The target was the ethanolamine utilization protein EutG from Eubacteriales.

Target sequence: MQEMQFYMPVPLHCESGCVLAYSHKLAQLGGSCLIVTGRTGARASGALDDVQTALQLQGIEYTVFDEIEENPLVSTCHRAGRAARELGAEFIVAIGGGSALDAGKAVAVYAANSDLGGEEIYDLDWPLPALPCALVPTTAGTSSELDQTAVLTIDALGVKKSVGRADMFPALALVDAKYTYSLPYRATVSTAVDAFSHCAESYFAQNADTISRMFALQGSALLWPSLTILAGLSPFIGPEQIDTTLRDDISAGCTLAGFSLGRCGTCFPHPLGYLLTEGYAIPHGSATGVFLPAFLQRARRYERGLFDRFLEVVGAPSLAALSATLQKLCPVQVKMDPQQIEDYRPRLQNVKNFARTPGGYTDSDALDLLRQLFL

Starting minibinder sequence: MREEIKELFEKMQEPDITLEEARKLRLEIQDLQQKAYRENKGNPEKQQEVKEENYEIVAAYRKTMAEARAKQ

Every structure and binding effect described here was predicted; none was measured.

The first trial changed binder Gln30 to Arg, in helix 2. Predicted affinity fell sharply relative to the starting sequence, which remained the working design. The glutamine had rested against target Leu128, whereas the variant could not be placed reliably on the target. A longer, charged side chain was probably a poor neighbor for that leucine.

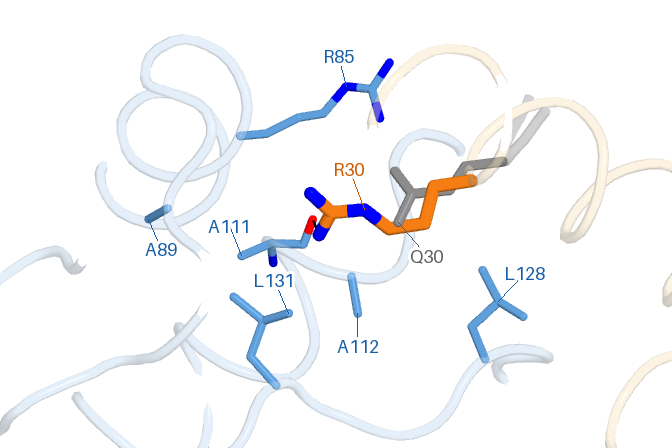
Gln30 to Arg near target Arg85 and Leu128, with the old side chain gray, the new one orange and target residues blue. These views use one predicted model apiece and draw its polar contacts as dashes; the discussion ignores those that don't recur across predictions.

Engineered into helix 3 of the working design, the Asn54 to His mutation roughly preserved predicted binding. Histidine kept the contact with target Leu128 and also reached Pro129, while binder Tyr61 met target Glu90. The added contacts brought no clear advantage, and Asn54 stayed.

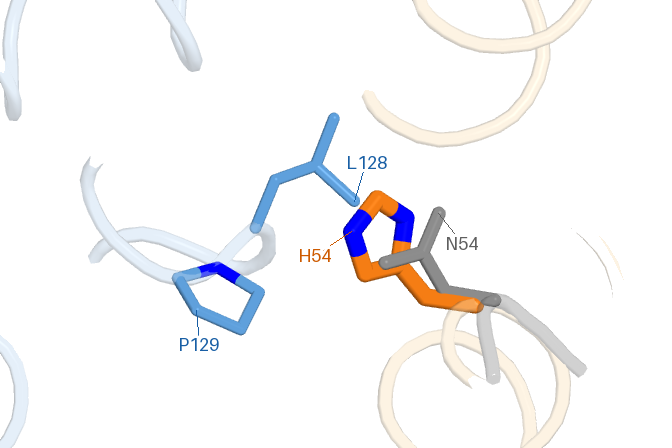
Asn54 to His beside target Leu128 and Pro129.

The next trial changed Glu10 to Asp in helix 1. By the model's reckoning, this variant was about as good a binder as the working design. Neither residue made steady contact with the target, so shortening the side chain while keeping its charge plausibly mattered little. Glu10 was retained.

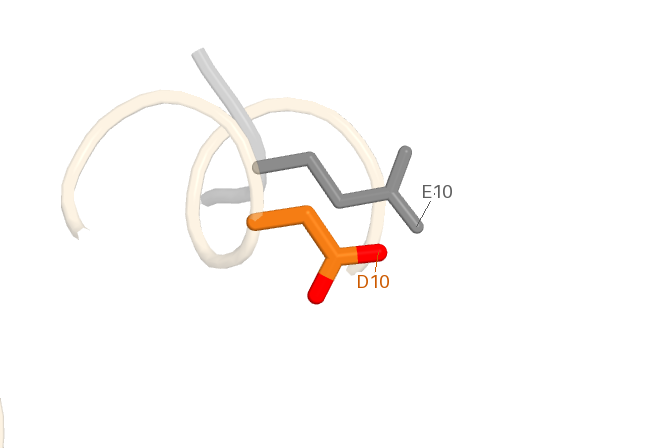
Glu10 to Asp, with no target residue close enough to show.

For the Leu27 to Val variant, in helix 2, computed affinity dropped far below that of the working design. Leucine had lain against target Arg85, which the shorter valine only grazed. Lost reach may have been the cause, along with valine's lower preference for helices. The mutation was discarded.

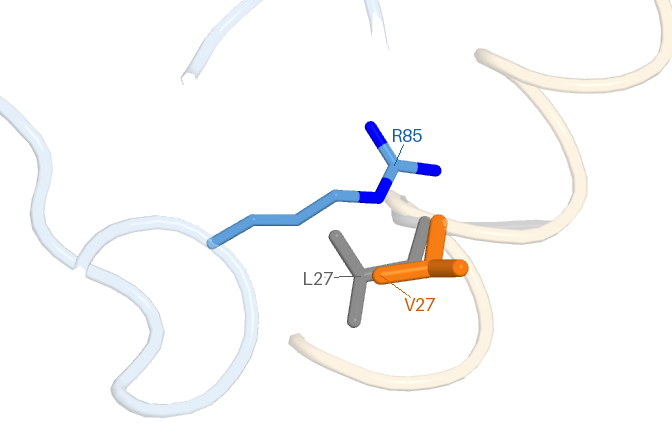
Leu27 to Val beside target Arg85.

Introduced into helix 2, the Gln34 to Lys mutation greatly loosened modelled binding and was rejected. Glutamine had nestled among target Asn113, Asp115 and Leu128, hydrogen bonding to the Ser114 side chain and the backbone of Ser114 and Asp115. With lysine, no dependable binding arrangement emerged. An amide can both donate and accept hydrogen bonds, and lysine, which only donates, probably could not stand in for it.

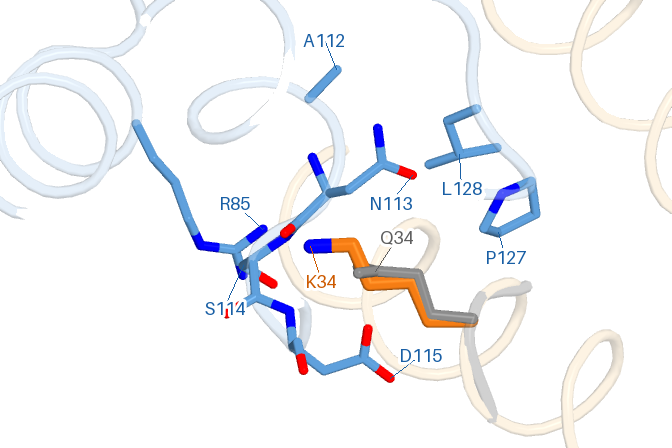
Gln34 to Lys, overlaid on the earlier design's pose, near target Asn113, Ser114, Asp115 and Leu128.

By the model's reckoning, the Arg62 to Leu variant, in helix 3, was a much weaker binder than the working design. Arginine had hydrogen bonded to the backbone of target Gln28. Leucine instead touched target Glu90, as did binder Tyr61, and binder Gln34 reached target Pro127. This packing apparently did not make up for losing a long hydrogen bond donor, and Arg62 stayed.

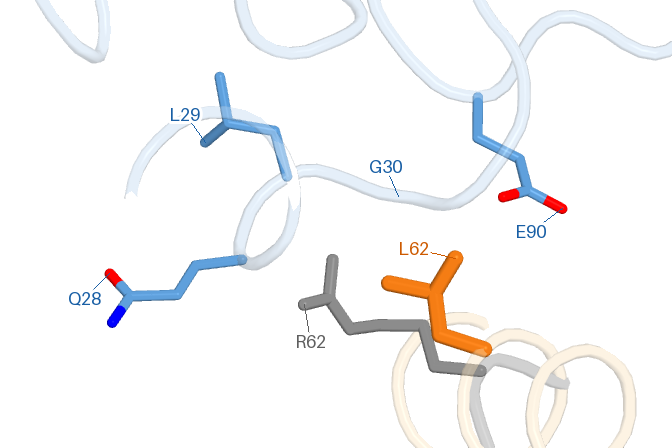
Arg62 to Leu near target Gln28, Leu29 and Glu90.

For the Val50 to Leu variant, also in helix 3, predicted affinity fell steeply. Neither residue steadily touched the target, yet binder Tyr37 lost contact with target Trp126, and binder Arg38 lost its hydrogen bond to the backbone of target Asp115 and its salt bridge with Glu120. The larger side chain may have disturbed how the binder's helices sat together. Val50 was kept.

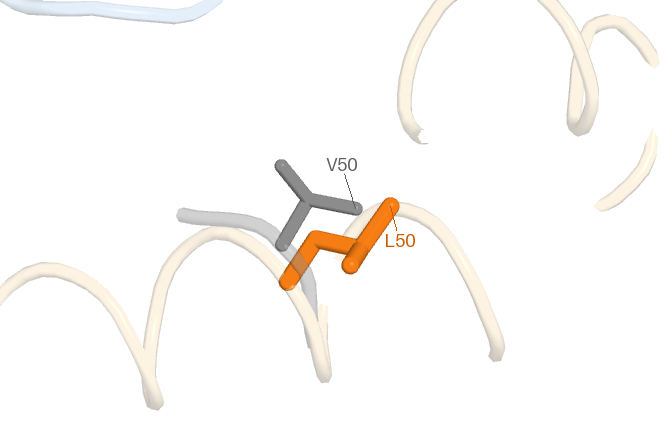
Val50 to Leu, with no target residue near enough to be drawn.

Built into helix 3, the Arg69 to Glu mutation severely weakened computed binding and was dropped. Arginine had touched target Gly31 and formed a salt bridge with Glu90, but the variant's position on the target was uncertain. Reversing the charge likely turned attraction into repulsion.

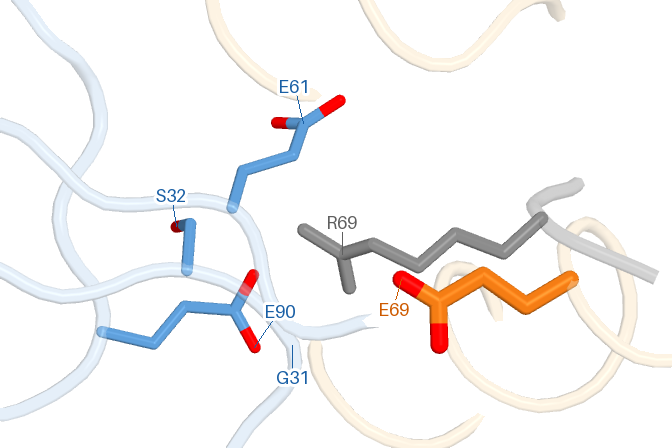
Arg69 to Glu, overlaid on the earlier design's pose, near target Gly31, Glu61 and Glu90.

The Tyr37 to Arg variant, in helix 2, was predicted to be a far weaker binder than the working design. Tyrosine had hydrogen bonded to target Asp125 and lain across Asp125, Trp126 and Pro127. Although arginine can pair with aspartate, no convincing complex formed, suggesting that this surface suited a hydroxyl-bearing ring better than a flexible cation. Tyr37 stayed.

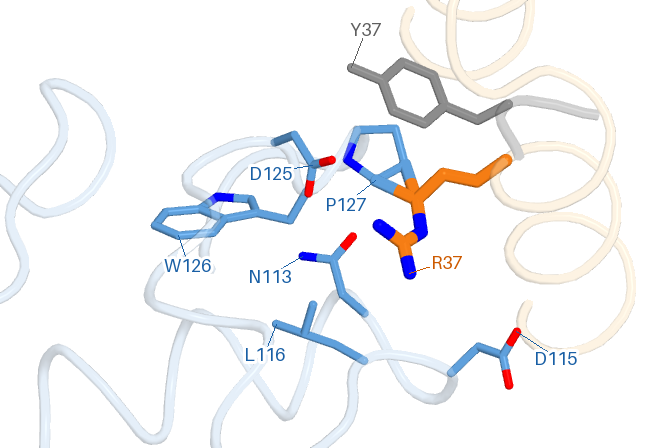
Tyr37 to Arg near target Asp125, Trp126 and Pro127.

For the Gln34 to Asp variant, expected affinity fell far below that of the working design. Glutamine's hydrogen bond network gave way to an unreliable placement. Aspartate is shorter, has no side-chain donor and would bring negative charge near target Asp115, any of which could have hurt. It was not adopted.

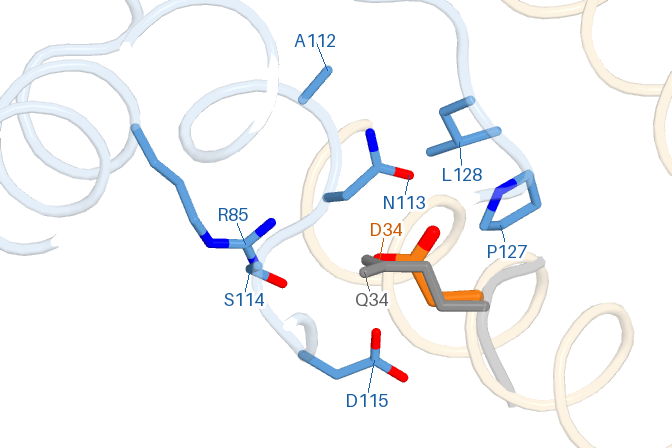
Gln34 to Asp, overlaid on the earlier design's pose, near target Asn113, Ser114 and Asp115.

Engineered into the working design, the Gln34 to Tyr mutation greatly loosened predicted binding and was set aside. Again the binder found no well-defined seat. With basic, acidic and aromatic replacements all faring badly, the target loop around Ser114 seemed to favor glutamine's particular size and hydrogen bonding.

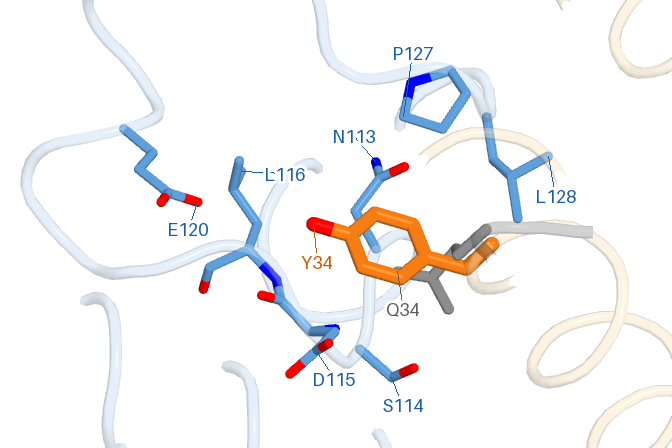
Gln34 to Tyr near target Ser114, Asp115 and Leu128.

The next trial changed Arg38 to Gly in helix 2. By the model's reckoning, the variant was a stronger binder, and it became the working design. Arginine had formed salt bridges with target Asp115 and Glu120, also leaning on Asp115 and hydrogen bonding to its backbone. Glycine made no lasting contact, and the binder shifted. Binder Arg26 now hydrogen bonded to the backbone of target Gly88, while binder Tyr55 met target Pro129 and hydrogen bonded to Arg165. Binder Asp31 lost its hydrogen bond to target Ser114, and binder Tyr37 left target Trp126. Removing a seemingly useful side chain may have allowed a better overall fit.

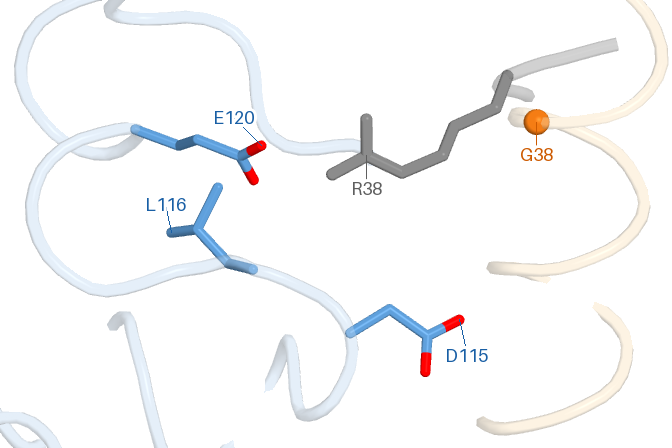
Arg38 to Gly near target Asp115, Leu116 and Glu120.

For the Leu27 to Asp variant, computed affinity fell sharply relative to the new working design. Aspartate still lay against target Arg85 and hydrogen bonded to it through the binder's backbone. Binder Lys51 gained a salt bridge with target Asp125, but binder Arg26 lost its bond to target Gly88. Despite the neighboring arginine, a negative charge may have sat poorly near the target's backbone carbonyls. The mutation was rejected.

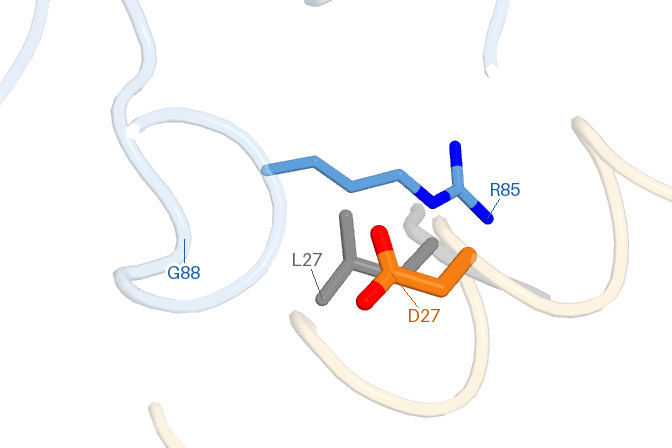
Leu27 to Asp beside target Arg85 and Gly88.

Introduced into the working design carrying Gly38, the Asn54 to His mutation greatly loosened modelled binding and was discarded. Asparagine here had touched target Leu128 and hydrogen bonded to the backbone of Pro127. Histidine traded that bond for contact with target Pro129. Binder Asp31, Tyr61 and Arg62 gained contacts with target Ser114, Glu90 and Leu29, respectively, but binder Tyr37 let go of target Asp125, and binder Gln34 stopped packing against target Asp115. The shifted interface apparently accommodated the ring less well.

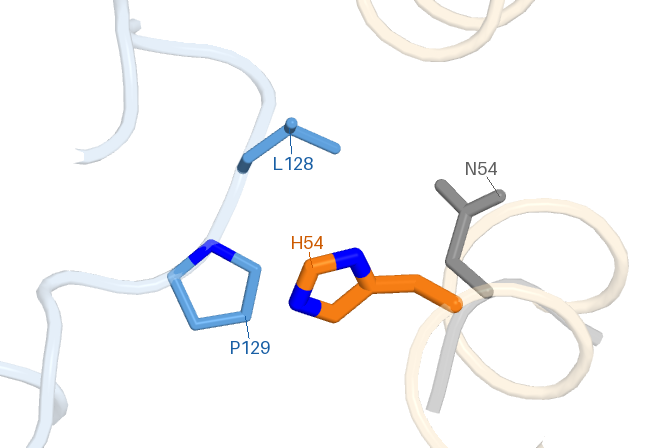
Asn54 to His near target Leu128 and Pro129, with the old binder overlaid on the new pose.

By the model's reckoning, the Leu27 to Asn variant was a stronger binder than the working design, and it was carried forward. Asparagine stayed against target Arg85 and hydrogen bonded to that residue's backbone. Binder Arg23 gained a salt bridge with target Glu90, binder Met65 touched the same glutamate, and binder Arg26 bonded to the backbone of target Ala89. Asparagine resembles aspartate in size, so the difference probably lay in its neutral amide, a donor that leucine and valine also lack.

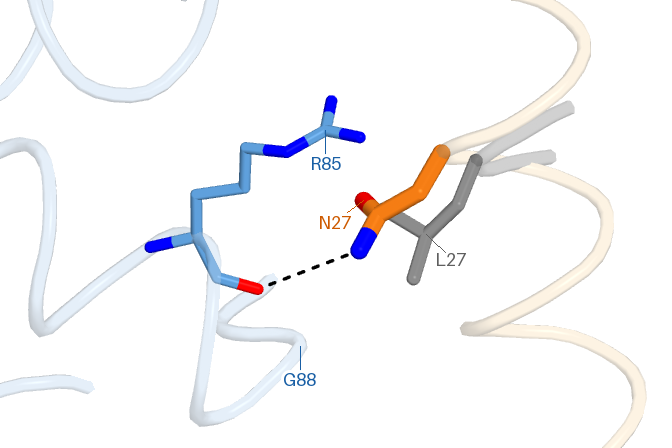
Leu27 to Asn beside target Arg85 and Gly88.

For the Asn54 to His variant, now made alongside Asn27 and Gly38, predicted affinity fell steeply. Histidine again touched target Pro129 as well as Leu128, and binder Tyr61 and Arg69 met target Glu90 and Gly31, respectively. However, binder Arg23 lost its salt bridge with target Glu90, and binder Gln33 and Tyr37 no longer packed against target Leu128 and Asp125, respectively. A ring tolerated in the starting design seemed, after the shift, to compromise the contacts of helix 2. Asn54 was retained.

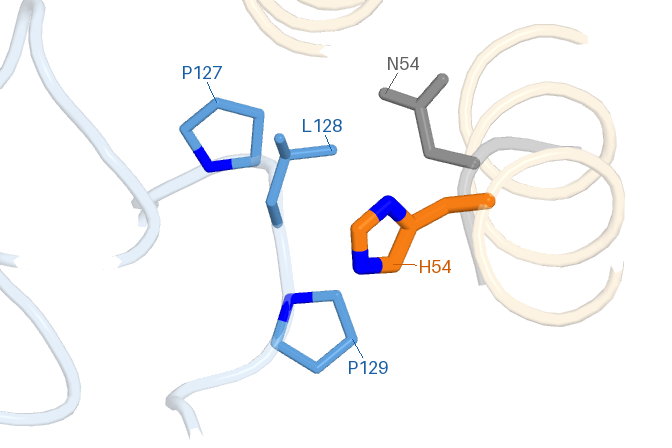
Asn54 to His near target Pro127, Leu128 and Pro129.

The best design overall combined Arg38 to Gly with Leu27 to Asn. It was predicted to bind far better than the start, with a confidently modelled interface.

Final sequence: MREEIKELFEKMQEPDITLEEARKLRNEIQDLQQKAYGENKGNPEKQQEVKEENYEIVAAYRKTMAEARAKQ

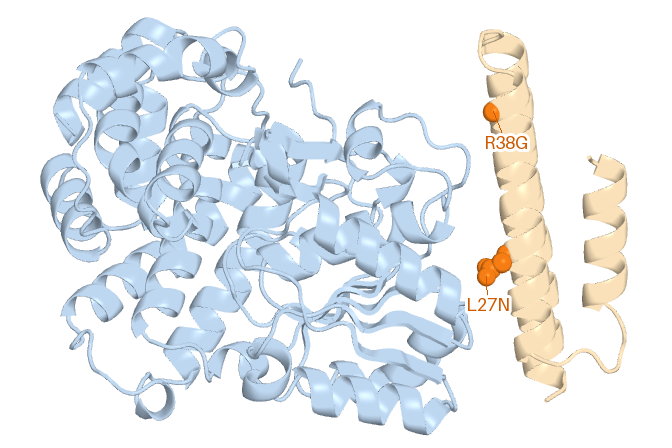
The final complex, with the target pale blue, the binder pale orange and the changed positions, Asn27 and Gly38, as orange spheres.

The predictions favored an interface carried by binder helices 2 and 3, rich in hydrogen bonds to the target's backbone. On helix 2, they preferred neutral amides: Asn27 at target Arg85, Gln30 against target Leu128, and Gln34 at target Ser114 and Asp115. They also favored the ring and hydroxyl of binder Tyr37 at target Asp125 and Pro127, and glycine over arginine at position 38. On helix 3, they favored compact Asn54 beside target Leu128, Arg62 as a long donor to the target's backbone, and positively charged Arg69 near target Glu90. Binder Arg23, Asp31 and Tyr55 supplied further polar contacts but were never varied.

The predictions argued against replacing binder Gln34, and against arginine at 30 or 37, valine or aspartate at 27, leucine at 50 or 62, glutamate at 69, and histidine at 54 once Gly38 was present. New contacts alone were a poor guide to predicted binding, which appeared to depend on how both helices sat on the target.